# Fitting a helical minibinder to a Dechloromonas phasin

The surface to be covered lies along the helices of a phasin domain-containing protein from Dechloromonas. It is largely hydrophobic, with polar side chains scattered among the aliphatic and aromatic ones. A 91-residue minibinder lays two long helices against it.

Target sequence: MKFIFETVAETQKTSLAAALDFTDSVLLVVERLTQLNIEVSRAAFEQSSEMTLLCLNGCLAEGNAFAWHTGTVSGVERFSRYCQAISEMAQAAKQ

Starting binder: MKEEIIKLLKEQIKQLERLLRSILSGFESNKNILMGTIEEKHKSGEIDDEEYEERTENLKDIAKFMIKGHRGLIKAMIKVVEKVIKELEES

Folding the sequences together gives this model.
Amino acid sequence: MKFIFETVAETQKTSLAAALDFTDSVLLVVERLTQLNIEVSRAAFEQSSEMTLLCLNGCLAEGNAFAWHTGTVSGVERFSRYCQAISEMAQAAKQ
Amino acid sequence: MKEEIIKLLKEQIKQLERLLRSILSGFESNKNILMGTIEEKHKSGEIDDEEYEERTENLKDIAKFMIKGHRGLIKAMIKVVEKVIKELEES
């Protein structure tokens, strides 16, 4: 009888710890997705600002070179990181 | 937990759609302001007809290219999230 109560209590503590760790993993992925959304916004703002500077300085004749120069973090790299974060969230959902 | 994650993924799609609209609106607005600047220089005689046409064409091409790039990226992100939601709902 006493042994059974101790086993149930230990199982409940283990189950609560696993549930908390799982929740923390999901929150970390949500934080990562939020950061990636901010990075996309910053890149768009920087490209818009570069358009303005080129217009003011009269350098728009080199327009296609400008569009390729502004990619500090490529869209491919950003998309790949996004897919990884989504995949991790999907794996968390399946557990 | 699965239902909660699906809810978070649906919220992420809504955030991406709002982000896309904001980005596209920002580029269109900036392009229009810069077109106005080029037009003022043309009217004042600072740039001739040939330079005016070249600058306006280049500005339109740059804006179109940047808009297309951001739209493509964000729509691809949305499609990945939609696919994962569908798989979770079917499992």

All structures and binding changes here come from computational prediction, not from laboratory measurement. Replacements always refer to the binder, and each variant is built on and compared with the best design so far, called the working design.

## The central face and its flanks

Set against the working design, the L19H variant is predicted to bind less well. Binder L19, in the first helix, rests on target V40, and with histidine the complex has no reliable pose. A polar ring is probably a poor partner for valine.

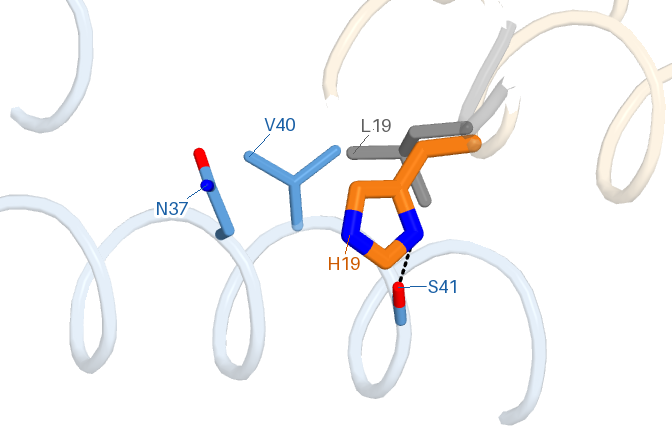
L19H near target N37, V40 and S41, with the old side chain gray, the new one orange and target residues blue. Here and below, any dashes link polar atoms that lie close in one sampled model; only those that persist from model to model count as bonds in the text.

Predicted binding after N30R+A76V is much weaker. Binder N30 hydrogen-bonds to target S48 and T52, while A76, in the second helix, touches target F79. Both replacements add bulk and could crowd these sites, but the variant's placement is too uncertain to tell.

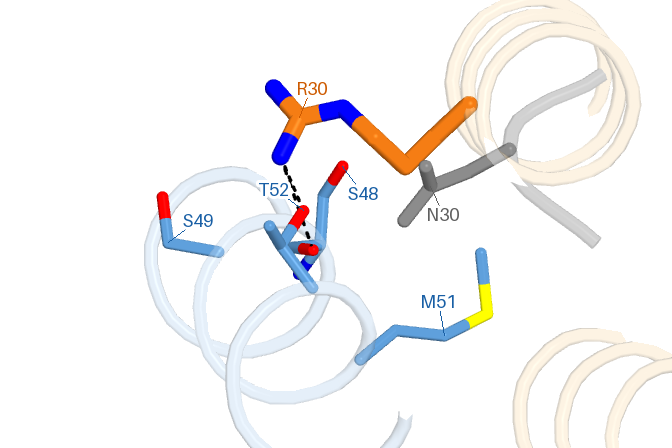
N30R beside target S48, M51 and T52.

If I23L+F65D goes ahead, the working design is expected to remain by far the better binder. Binder I23 sits on target A44, and F65 lies against target W68. No dependable pose emerges. Trading an aromatic contact for a charge looks costlier than reshaping an aliphatic side chain, though the two are not separated.

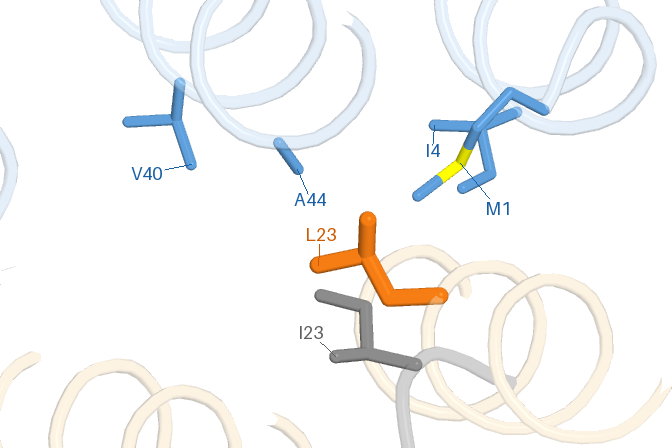
I23L near target V40 and A44.

What L9Q+L88E does to modelled binding is reduce it sharply. Binder L9 covers target M89, and L88 meets target A93 and K94. Glutamate might pair with that lysine, but both replacements give up hydrophobic surface, and no convincing complex results.

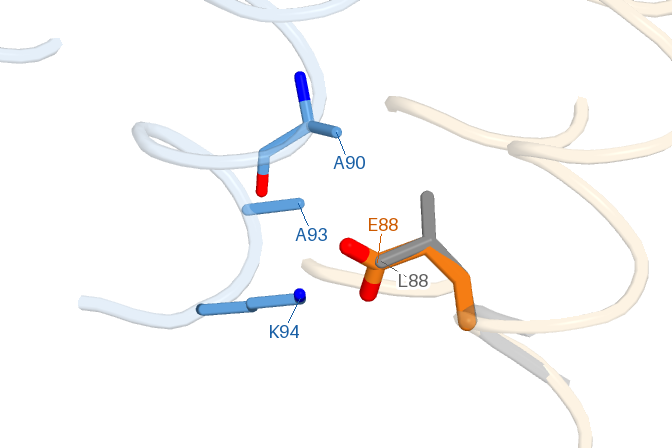
L88E, overlaid on the working design's pose, beside target A90, A93 and K94.

The predicted outcome of A76D+L88V for engagement of the target is a loss. Aspartate puts a charge where the binder meets target F79, and valine shortens the reach toward target A93 and K94. Either could be responsible, and the new contacts are unresolved.

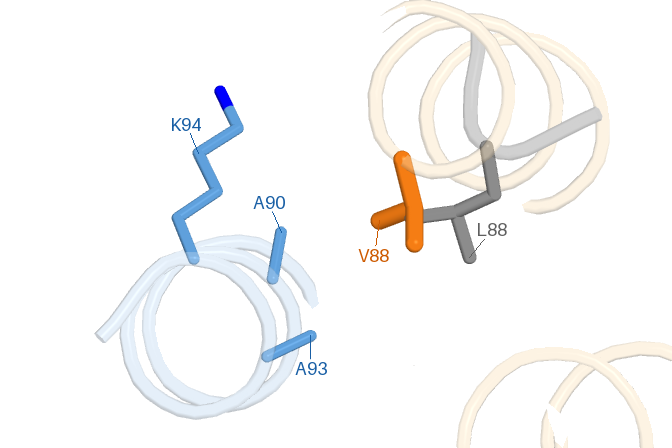
L88V beside target A90, A93 and K94.

The L34W variant proves inferior to the working design in predicted binding. Binder L34 nestles among target M51, T52 and C55. Tryptophan, which yields no trustworthy pose, is presumably too bulky for that space.

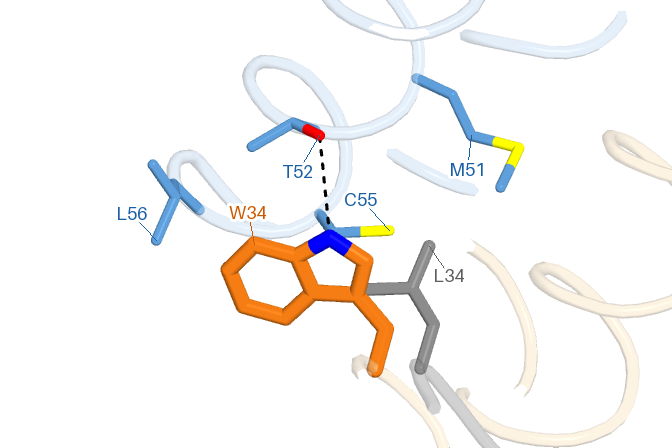
L34W among target M51, T52, C55 and L56.

Binding after L8R+L19F is computed to be far weaker. Binder L8 only grazes target V26 and V30, so arginine would bring a charge to a greasy neighborhood. Phenylalanine, like histidine earlier, puts a ring where L19 meets target V40. With the pose uncertain, neither can be singled out.

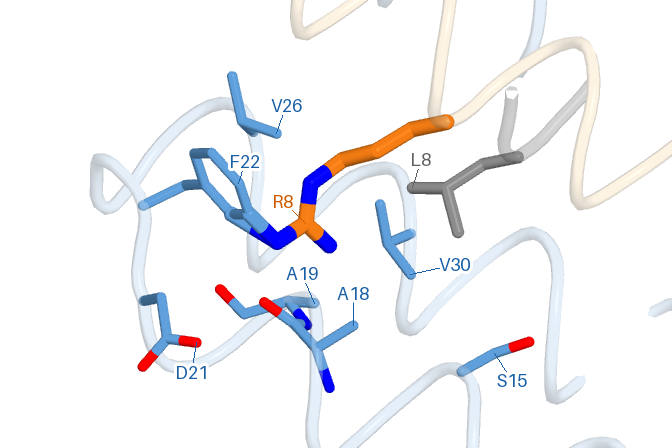
L8R near target F22, V26 and V30.

With I62E+L73A, the working design is expected to stay well ahead. Binder I62 contacts target M51 and L60, and L73 covers target G75 and F79. The variant cannot be placed reliably, plausibly because it charges one hydrophobic contact and strips most of the side chain from another.

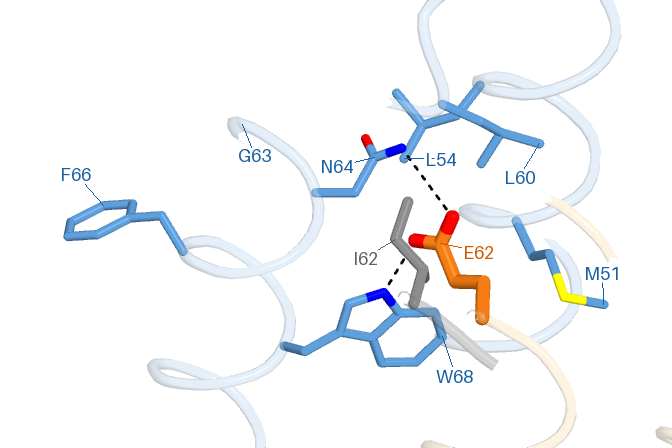
I62E near target M51, L60 and W68.

## The start of the first helix and the patch around target Q47

What L8Y+L9M does to predicted binding is improve it. Where leucine scarcely reached the target, Y8 lies against target F22, V30, L33 and M89, suggesting that its ring fills an underused hydrophobic hollow. Position 9 shifts from target M89 to I86.

Elsewhere, binder M1 and K2 pick up target T23 and A93, and Q15 bonds to the backbone of target T11. Binder Q12 loses its hydrogen bond to target N37, and M77 its contact with target R78. Both replacements enter the working design.

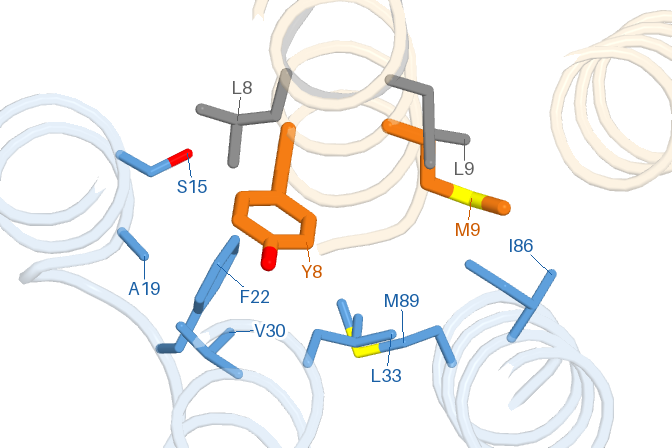
L8Y+L9M among target F22, V30, L33, I86 and M89.

The computed outcome of I5E+F27T is a large loss. Binder I5 touches target F22, M89, A92 and A93, while F27 spans target A44, Q47 and S48. A charge at one site and a small polar group at the other probably undo this packing, and no credible pose remains.

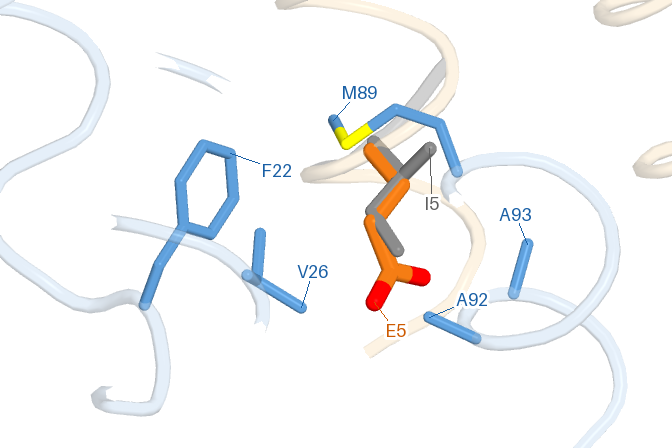
I5E, overlaid on the working design's pose, near target F22, M89, A92 and A93.

Set against the working design, M66L is predicted to be the superior binder. Both side chains lean on target Q47, while binder I5 loses target F22 and Q15 loses its backbone bond to target T11. These contacts do not explain the gain. L66 is carried forward.

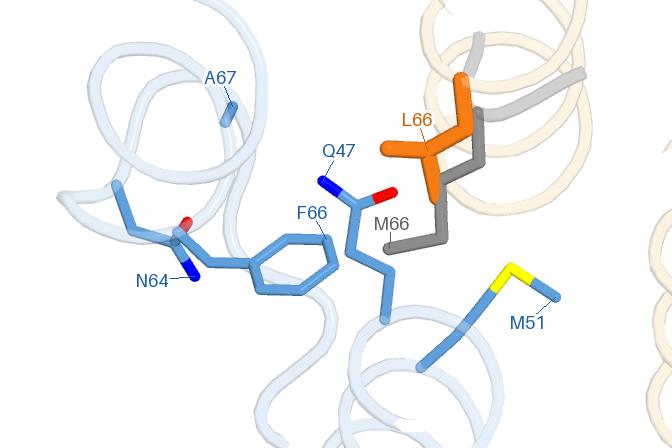
M66L near target Q47, M51 and N64.

Modelled binding after Y8L is weaker. Leucine again just brushes target V26 and V30, and although binder I5 regains target F22, M9 moves from target I86 to M89 and A90. Because methionine is retained, this reversal shows that tyrosine makes its own contribution, probably by filling the hollow.

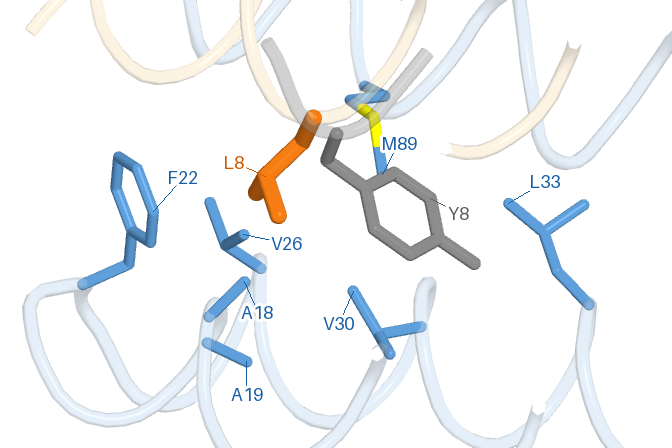
Y8L near target F22, V26, V30, L33 and M89.

## Polar contacts along the helices

If M9L+N30L goes ahead, the working design is expected to be much the better binder. The pair alters the binder's contact with target I86 and removes the amide that bonds to target S48 and T52. Without a reliable pose, the share of each is unclear.

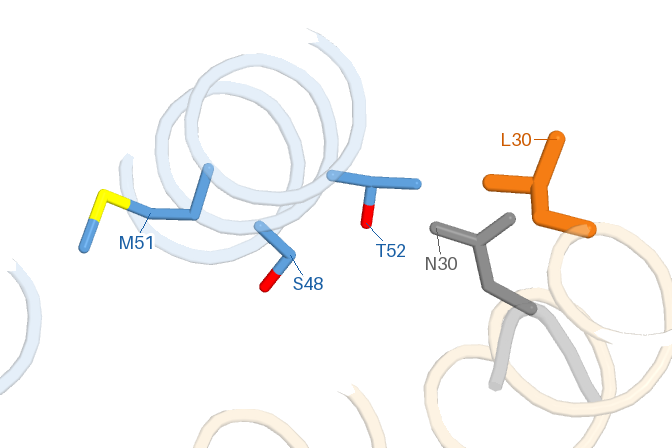
N30L beside target S48, M51 and T52.

The effect of L19I+V81T on predicted binding is to improve it. Position 19 stays aliphatic but moves from target V40 to N37. Position 81 exchanges packing on target I86 for a hydrogen bond to target Y82, as threonine offers a hydroxyl at about valine's size. Meanwhile, binder Q12 loses its own bond to that tyrosine, and V84 loses target A90. Neither replacement is tested alone, and both join the working design.

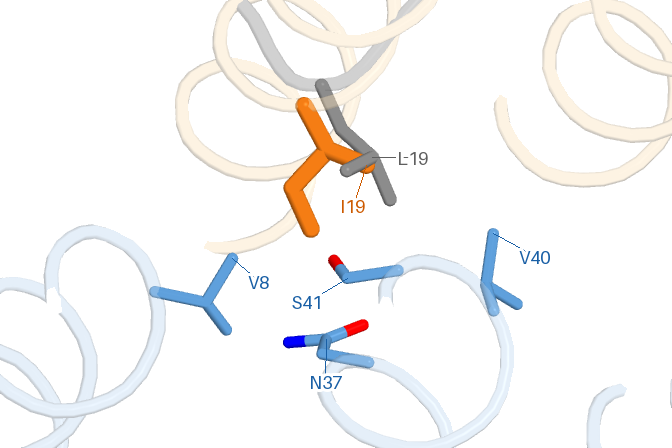
L19I near target N37, V40 and S41.

For N30L alone, the predicted outcome is a loss. Leucine still touches target S48 and M51, but cannot make asparagine's hydrogen bonds to target T52 and to the side chain and backbone of S48. Those bonds appear to be worth more than a hydrophobic contact here.

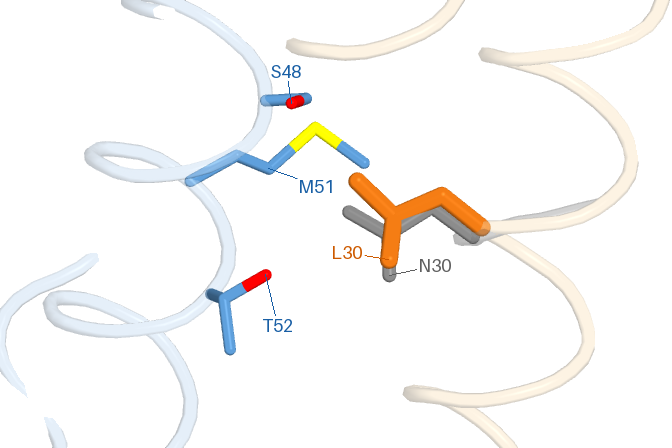
N30L with target S48, M51 and T52.

The L16I+T81D variant is computed to be far inferior to the working design. Both positions face target Y82, with L16 packing against it and T81 bonding to it. Branching near the backbone may spoil the first contact, or a partly buried charge the second. The pose is too doubtful to decide.

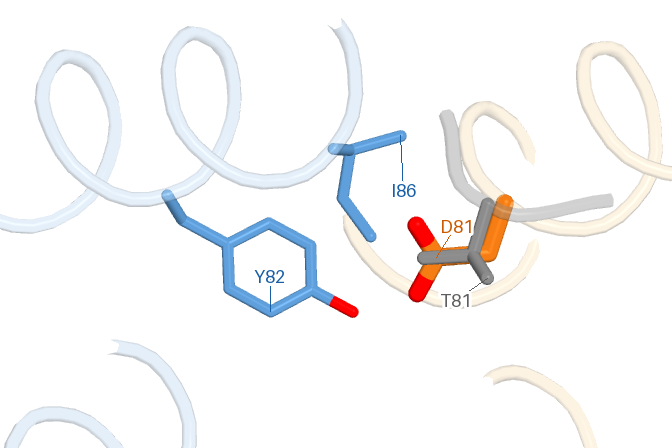
T81D, overlaid on the working design's pose, beside target Y82 and I86.

Predicted binding after E4V+N30L is weaker. Valine keeps the binder's contact with target F22 and removes a negative charge close to target D21. However, L30 again forfeits the bonds to target S48 and T52, and any relief of repulsion seems too small to compensate.

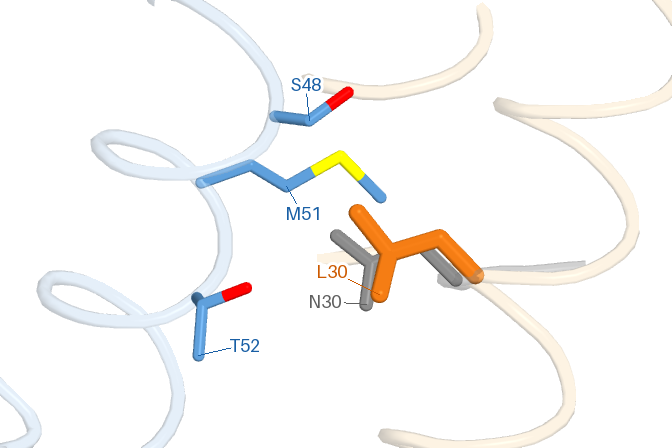
N30L, from the E4V+N30L variant, beside target S48, M51 and T52.

With H70N, the working design is expected to be roughly matched. Asparagine keeps histidine's hydrogen bond to target Q47 but gives up the contact with target A44, suggesting that this packing adds little. H70 stays.

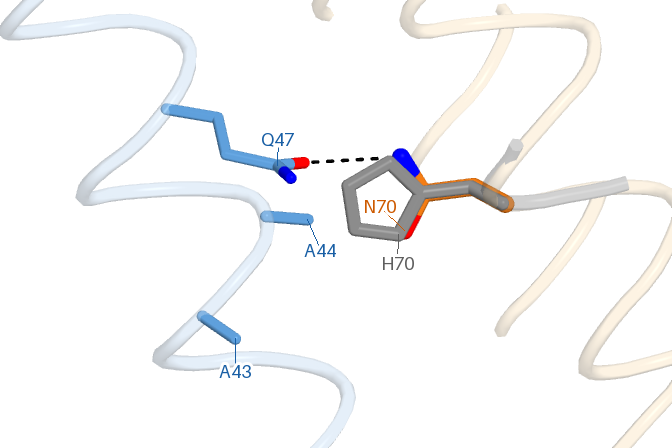
H70N near target A43, A44 and Q47.

## The whole interface

The best design overall carries L8Y+L9M+L19I+M66L+V81T. It is predicted to bind far better than the starting design, with a confidently modelled interface.

Final binder: MKEEIIKYMKEQIKQLERILRSILSGFESNKNILMGTIEEKHKSGEIDDEEYEERTENLKDIAKFLIKGHRGLIKAMIKVTEKVIKELEES

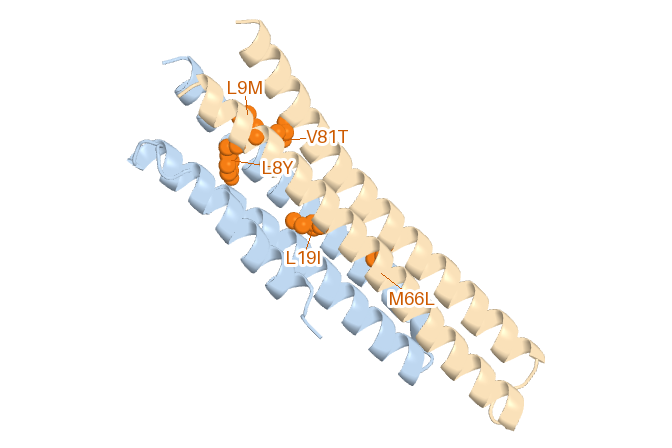
The final complex, with the target pale blue, the binder pale orange and side chains that differ from the start as orange spheres.

The predictions favor a long hydrophobic face matched closely to the target's shape. Binder position 8 does better with tyrosine than leucine against target F22, V30, L33 and M89. Leucine is preferred to tryptophan at 34 and to methionine at 66, and position 19 appears to suit an aliphatic side chain over a ring. M9 and I19 belong to favored pairs, with their separate contributions unsettled. Binder I5, L16, I23, F27, I62, F65, L73, A76 and L88 supply further packing, though they are changed only in pairs.

Polar side chains are favored where they find partners: asparagine at binder position 30 for target S48 and T52, histidine or asparagine at 70 for target Q47, and possibly threonine at 81 for target Y82. The predictions argue against putting charges on hydrophobic contacts, shrinking the large packing residues, adding bulk to already filled sites, and trading the hydrogen bonds of binder N30 for packing alone.